# Designing a nanobody against a viral tail protein

The starting design is a 125-residue nanobody modelled against a tail protein from a viral metagenome, possibly a single domain of it. All structures and outcomes here are computed, and no affinity has been measured.

Target: MANVIDKDPIVLDTFTANVTIKSTQIRIRKIVLIGAATDVACLEDADGNHIAILKSLGAISELDFGKSGKLFSGLSFNYDDINSGLGSGDYILIYLA

Starting nanobody: QVQLQESGGGTVQPGGSLKLSCSAAPETGFRLLEMGWFRQAPGQEREFVAGIFIKYDITYYADSVKGRFTISRDNAMNAVYLQMNSVKAEDTAVYYCAAIGPSESSGTYVEDEYWGQGTQVTVSS

This is the structural model for those sequences.
């Protein structure tokens, strides 16, 4: 499996290394976590600031910014950060506006 | 902040039924994304029982309770219920209500976990 960072939606399915998805501005419509109980997914901007932290009780979690989306100063995944429980069979889907 | 309060626990005979309730306070002005139930027996890890993703009204269950337990909710009251039918001795546990609610702090969009204090369910003959 491999991350897909050049399409809408962006698909993260590999959580063993840092991923720079976009180093400049990006407008995100929603973020979906597909995972098991107690999973935590954290996304950062280009400066390493936390922009979204999603949690799942059982199967799915969603942060929805609306049709117009929310503008962020970049997007990355930091393997060593507060992410927890993410592994094979889990997905982070990032839908662009 | 959200506070969760469980009720309805007690003693029930094998094959019997019990209904647990969980309410979230404050009731108005707060938006929950997901609610559910976990349980923990002495000496065991806490385990998922049932959950509901509120926006799409999607319910999901641990295999051990499928067909016996039903989760439901009351939109007006920010409340969730667990109907426990055909209970077995292995259902004996403290049952915890859990919820996921959104928050934002300093530009970070966060989904926070909230937990109740637990309610005891004892299945005994």
């Amino acid at each position: 499996m491999a991350n897909v960072i050049d399409k809408d939606p962006i698909v993260l399915d590999t959580f063993t290394a840092n991923v720079t998805i976009k180093s400049t501005q990006i407008r995100i419509r929603k973020i979906v976590l597909i995972g098991a109980a107690t999973d935590v997914a954290c996304l950062e901007d280009a400066d390493g600031n936390h922009i979204a932290i999603l949690k799942s009780l059982g199967a799915i979690s969603e942060l929805d910014f609306g049709k117009s989306g929310k503008l962020f100063s970049g997007l990355s995944f930091n393997y060593d950060d507060i992410n927890s429980g993410l592994g094979s069979g889990d997905y982070i889907l990032i839908y662009l506006a | 902040q959200v506070q969760l309060q469980e009720s309805g626990g007690g003693t029930v005979q094998p094959g019997g039924s019990l209904k647990l309730s969980c309410s979230a306070a404050p009731e108005t002005g707060f938006r929950l994304l997901e609610m559910g139930w976990f349980r923990q027996a002495p000496g065991q890890e806490r385990e998922f029982v049932a959950g509901i993703f509120i926006k799409y009204d999607i319910t999901y269950y641990a295999d051990s309770v499928k067909g016996r337990f039903t989760i439901s909710r009351d939109n007006a009251m920010n409340a969730v219920y667990l109907q426990m039918n055909s209970v077995k001795a292995e259902d004996t546990a403290v049952y915890y209500c859990a919820a996921i609610g959104p928050s934002e702090s300093s530009g970070t969009y966060v989904e926070d976990e909230y937990w109740g204090q637990g309610t005891q369910v004892t299945v005994s003959s």

Numbering is sequential along each chain, and residues belong to the nanobody unless marked as the target's. CDR3 lies along a target strand, where Tyr109 and Glu111 form backbone hydrogen bonds with target Ile51 and Ile53. Glu34, Phe38, Ala98 and Ile100 surround target Leu57 in a neighbouring loop, while Lys55 in CDR2 forms salt bridges with target Glu62 and Asp64.

Each mutant is compared with the parent sequence, the best design up to that point.

## Ile100Trp

Ile100Trp is predicted to diminish binding sharply. This CDR3 isoleucine packs against target Leu57, and the mutant has no reliable pose. The much larger indole may not fit the space, so Ile100 stays.

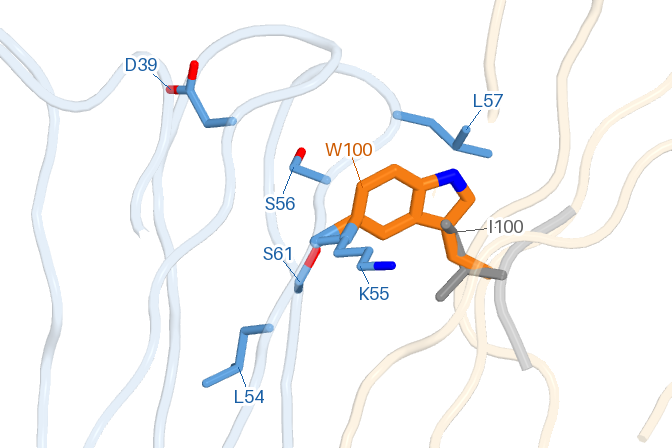
Ile100Trp near target Lys55, Ser56 and Leu57, with the old side chain gray, the new one orange and target residues blue. The close-ups each come from a single predicted structure, whose polar contacts are dashed; the text follows the consensus of the predictions, so the two can differ.

## Thr108Ser

With Thr108Ser, the modelled interface deteriorates. Thr108 in CDR3 hydrogen-bonds to the backbone of target His50 and rests against target His50, Ile51 and Ile53. Serine keeps the hydroxyl but lacks the methyl group, which may supply packing or steady the loop. No dependable pose emerges, and threonine is retained.

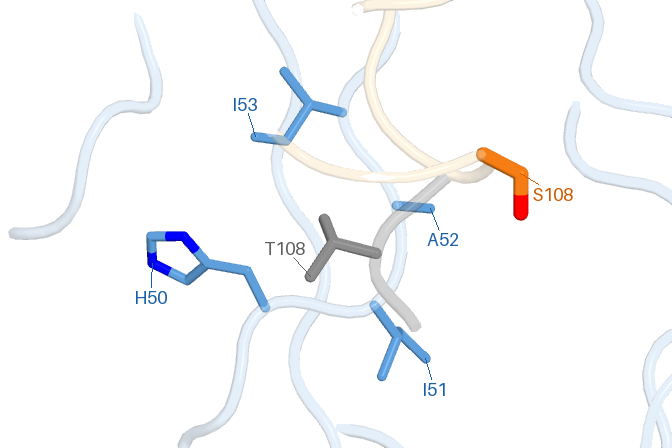
Thr108Ser laid onto the parent's pose, beside target His50, Ile51 and Ile53.

## Tyr109Ala

Tyr109Ala is predicted to be strongly deleterious. Besides pairing with the target strand, Tyr109 contacts target Phe65, Lys70 and Phe72 and hydrogen-bonds to that lysine. The mutant's placement is uncertain, but a methyl group could hardly cover this largely nonpolar patch. The parent sequence stands.

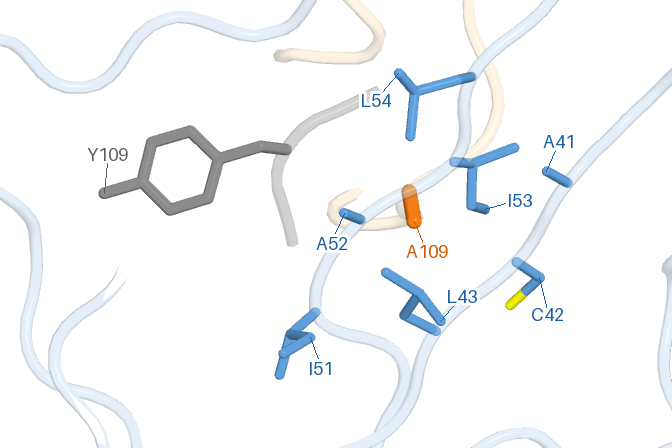
Tyr109Ala laid onto the parent's pose, near target Ile51, Ala52 and Ile53.

## Glu34Asp and Tyr56Thr

When Glu34Asp and Tyr56Thr are combined, the modelled interface deteriorates greatly. Glu34 in CDR1 hydrogen-bonds to the backbone of target Leu57 and Gly58, and Tyr56 in CDR2 lies against and hydrogen-bonds to target Glu62. Both replacements are shorter and may fall out of reach. The pose is unresolved and neither mutation can be blamed individually; both are discarded.

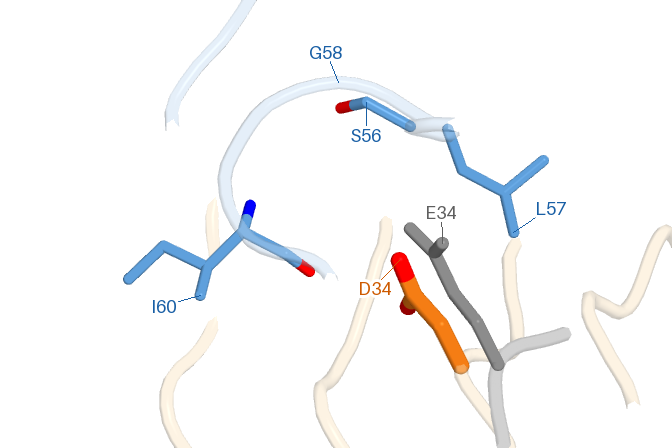
Glu34Asp beside target Ser56, Leu57 and Gly58.

## Tyr109Ile

Tyr109Ile is predicted to diminish binding, and it is not kept. Isoleucine is hydrophobic but lacks the flat ring and hydroxyl that tyrosine presents to target Phe65, Lys70 and Phe72. Although the mutant cannot be placed reliably, the result suggests that nonpolar character alone is insufficient here.

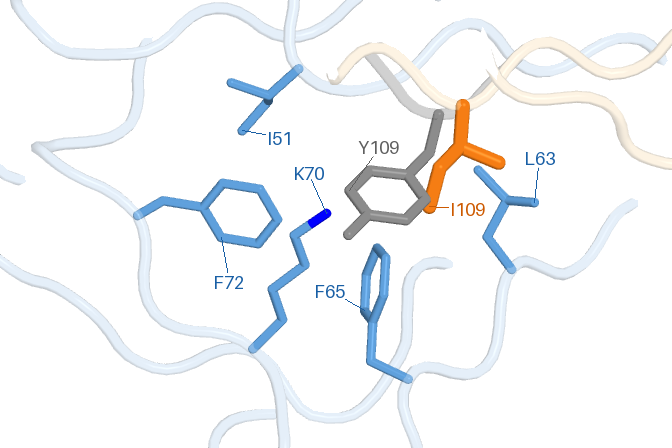
Tyr109Ile among target Phe65, Lys70 and Phe72.

## Pro102Leu

With Pro102Leu, the modelled interface improves greatly. The CDR3 proline makes no consistent target contact, whereas leucine packs against target Leu63. Ile100 also gains target Lys55 and Ser56, and Tyr60 hydrogen-bonds to the backbone of target Gly58. A few contacts lapse, including that of Glu111 with target Leu63.

The benefit plausibly comes from burying one leucine against another, perhaps helped by lifting proline's constraint on the loop. This mutant becomes the parent sequence.

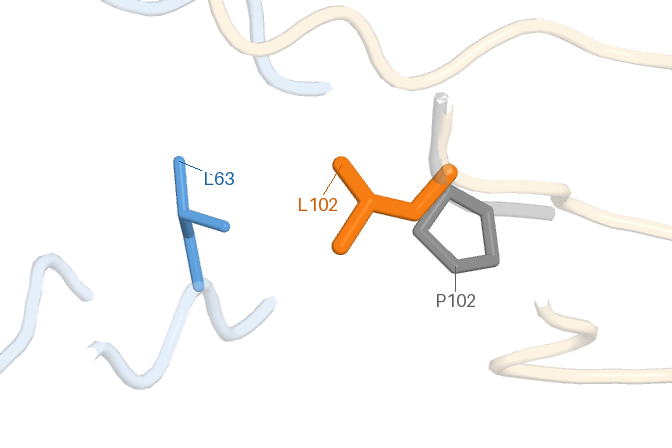
Pro102Leu beside target Leu63.

## Val110Ile and Glu113Ile

Together, the CDR3 mutations Val110Ile and Glu113Ile are predicted to boost binding. Glu113 only brushes the target in the parent, but Ile113 packs against target Thr38, Lys55 and Leu57. Ile110 merely grazes target Ile53, on which valine packs. Elsewhere, Phe48 gains target Leu57 and Gly58, while Glu34 loses its hydrogen bond to target Leu57.

Isoleucine at 113 suits the leucine and the aliphatic stem of the lysine, making it the likelier contributor, but neither mutation is tested alone. Both are carried forward.

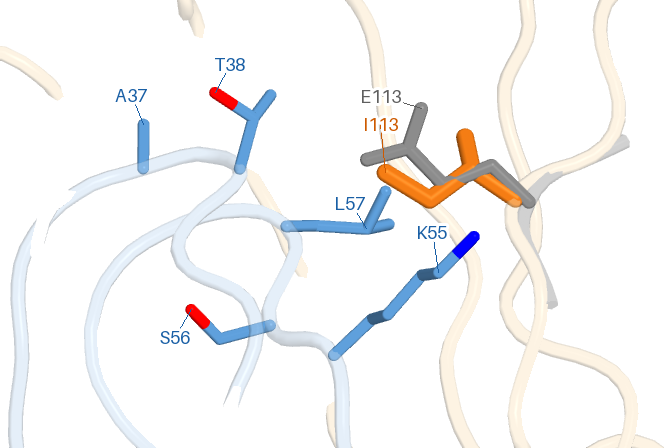
Glu113Ile near target Thr38, Lys55 and Leu57.

## Tyr109Ala in the updated parent

In this background, Tyr109Ala is again predicted to be highly deleterious and is rejected. This time the pose can be read: alanine preserves the backbone bonds to target Ile51 and Ile53 and still touches target Leu63 and Phe65, but loses target Lys70 and Phe72. Other contacts shift too. Strand pairing apparently cannot make up for the missing ring.

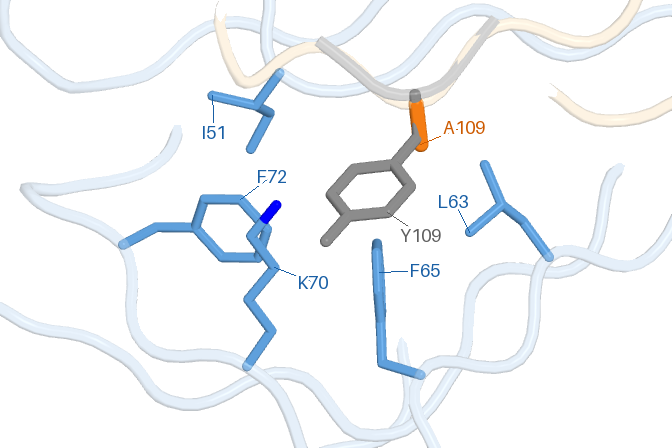
Tyr109Ala with target Leu63, Phe65, Lys70 and Phe72.

## Glu111Tyr and Ile113Val

The pair Glu111Tyr and Ile113Val is predicted to diminish binding severely. Glu111 hydrogen-bonds to target Ser61 and the backbone of target Lys55, a polar site that a bulky ring may fit poorly. Valine could also weaken the packing that Ile113 provides. With no trustworthy pose and both mutations made together, the cause remains open, and neither is adopted.

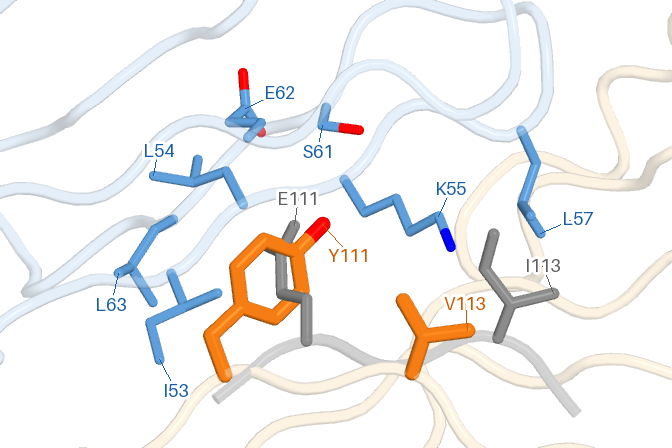
Glu111Tyr and Ile113Val near target Ile53, Lys55, Leu57 and Ser61.

## Met35Phe

Met35Phe is predicted to be beneficial and joins the parent sequence. Both side chains at this CDR1 position make only glancing contact with target Leu57, and Ile100 loses target Ser56, so the contacts do not explain the gain. Phenylalanine might improve packing within the nanobody.

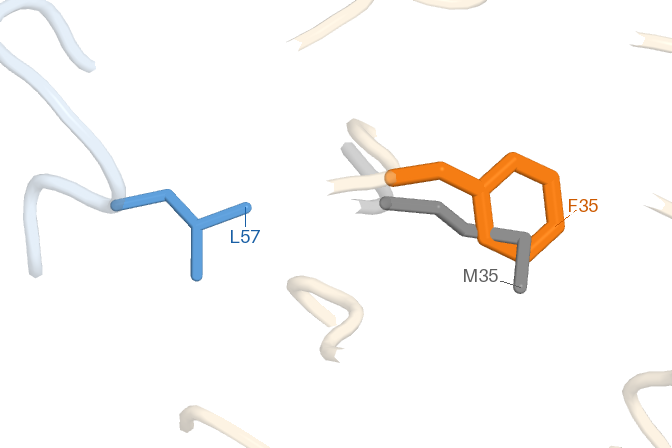
Met35Phe near target Leu57.

## Leu33Ile

The modelled interface deteriorates with Leu33Ile. Either residue at this CDR1 position only skims target Glu62, but Ile113 loses target Thr38. Branching closer to the backbone may disturb the loops indirectly, though the contacts offer little explanation. Leu33 remains.

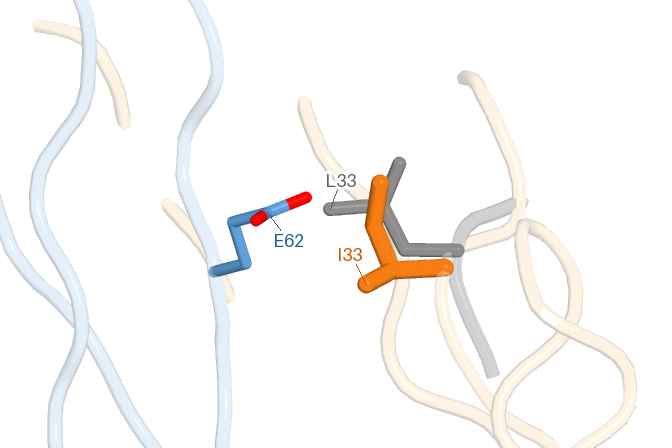
Leu33Ile near target Glu62.

## Phe53Val

Phe53Val is predicted to be deleterious. The CDR2 phenylalanine packs against target Ile60, which valine scarcely reaches. Phe48 and Ile113 also lose contacts, while Tyr60 and Thr108 gain some. A large nonpolar side chain seems necessary to span the gap, and Phe53 is preserved.

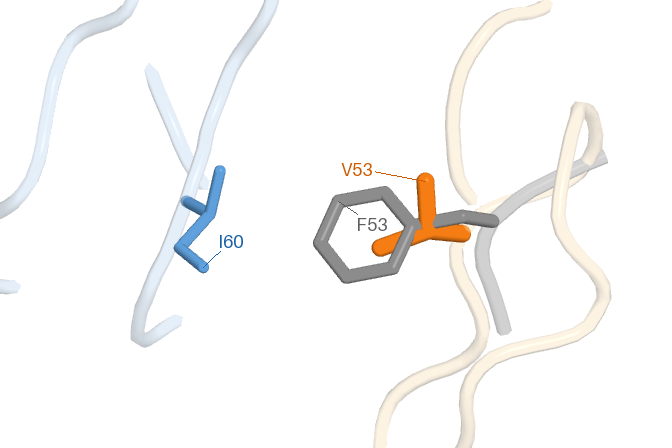
Phe53Val beside target Ile60.

## Gly107Ile

Gly107Ile is predicted to diminish binding greatly. The CDR3 glycine lies lightly against target Ile51, and isoleucine only brushes target Leu63 and Phe65. Thr108 gains a hydrogen bond, but Tyr60 loses its bond to target Gly58, and Tyr56 and Ile100 lose packing. The loop may need glycine's flexibility or small size, so the parent sequence is unchanged.

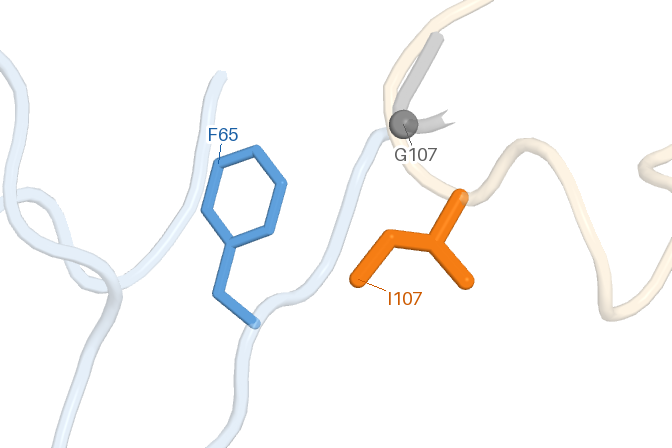
Gly107Ile near target Phe65, with the parent laid onto the mutant's pose.

## Thr108Gly

With Thr108Gly, the modelled interface deteriorates severely and the pose becomes uncertain. Glycine removes both the hydroxyl and the carbon atoms that can meet target His50 and Ile51. Taken with the serine mutant, this suggests that the whole threonine side chain matters, and Thr108 stays.

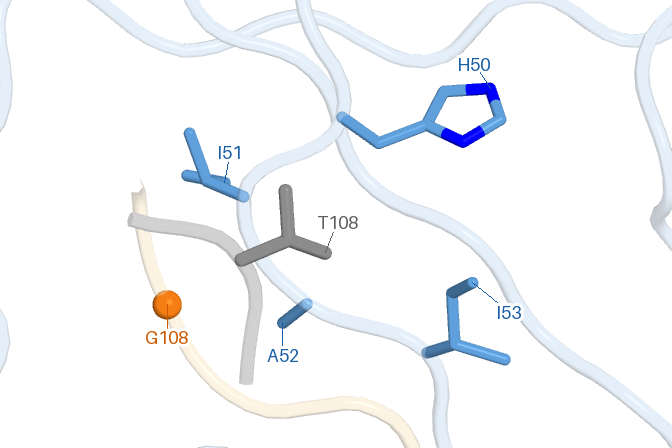
Thr108Gly laid onto the parent's pose, beside target His50 and Ile51.

## Glu111Asp

Glu111Asp is predicted to be strongly deleterious and is set aside. Aspartate keeps the charge but is one methylene shorter, so it may fail to reach target Ser61 and the backbone of target Lys55. No secure pose confirms this, but charge alone appears insufficient.

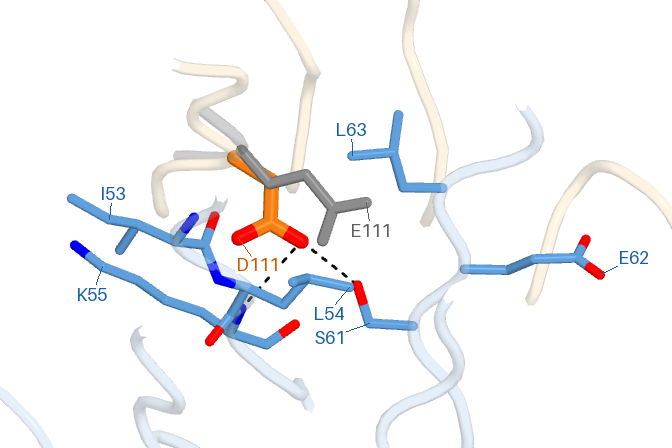
Glu111Asp near target Leu54, Lys55 and Ser61.

## Tyr109Gly

Tyr109Gly is predicted to diminish binding drastically, leaving no convincing pose. Glycine forfeits the ring that covers target Leu63, Phe65, Lys70 and Phe72, and its flexibility may also loosen the strand pairing. Tyrosine is kept.

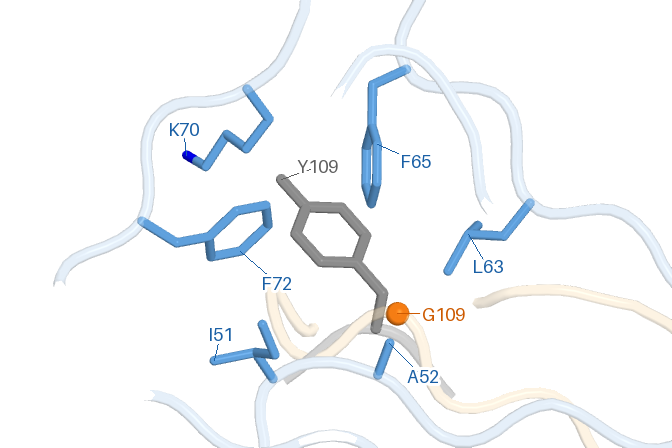
Tyr109Gly laid onto the parent's pose, near target Leu63, Phe65, Lys70 and Phe72.

## The resulting design and what the target favors

The best design carries Met35Phe, Pro102Leu, Val110Ile and Glu113Ile. Its modelled interface is confidently placed and much improved over the start, and it includes a salt bridge between Asp112 and target Lys55.

Final nanobody: QVQLQESGGGTVQPGGSLKLSCSAAPETGFRLLEFGWFRQAPGQEREFVAGIFIKYDITYYADSVKGRFTISRDNAMNAVYLQMNSVKAEDTAVYYCAAIGLSESSGTYIEDIYWGQGTQVTVSS

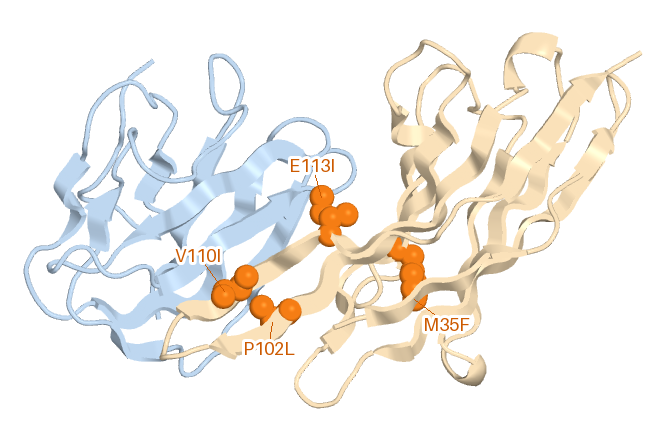
The final complex, with the target pale blue, the nanobody pale orange and side chains that differ from the start shown as orange spheres.

The predictions favor a CDR3 that pairs with target Ile51 and Ile53 and anchors itself with specific side chains: threonine at 108 against target His50, tyrosine at 109 over target Phe65 and Phe72, and glutamate at 111, long enough to reach target Ser61.

Around this core, they favor nonpolar packing, with Leu102 on target Leu63, Phe53 on target Ile60, and Ile100 and probably Ile113 on target Leu57. Phe35 helps and Leu33 is preferred, both for unclear reasons. Glu34, Lys55 and Tyr56 remain at the interface, though their individual worth is untested.

The changes to avoid, according to the models, are shrinking the side chains at 53, 108, 109 or 111, placing tryptophan at 100, and replacing Gly107 with a bulky, branched residue.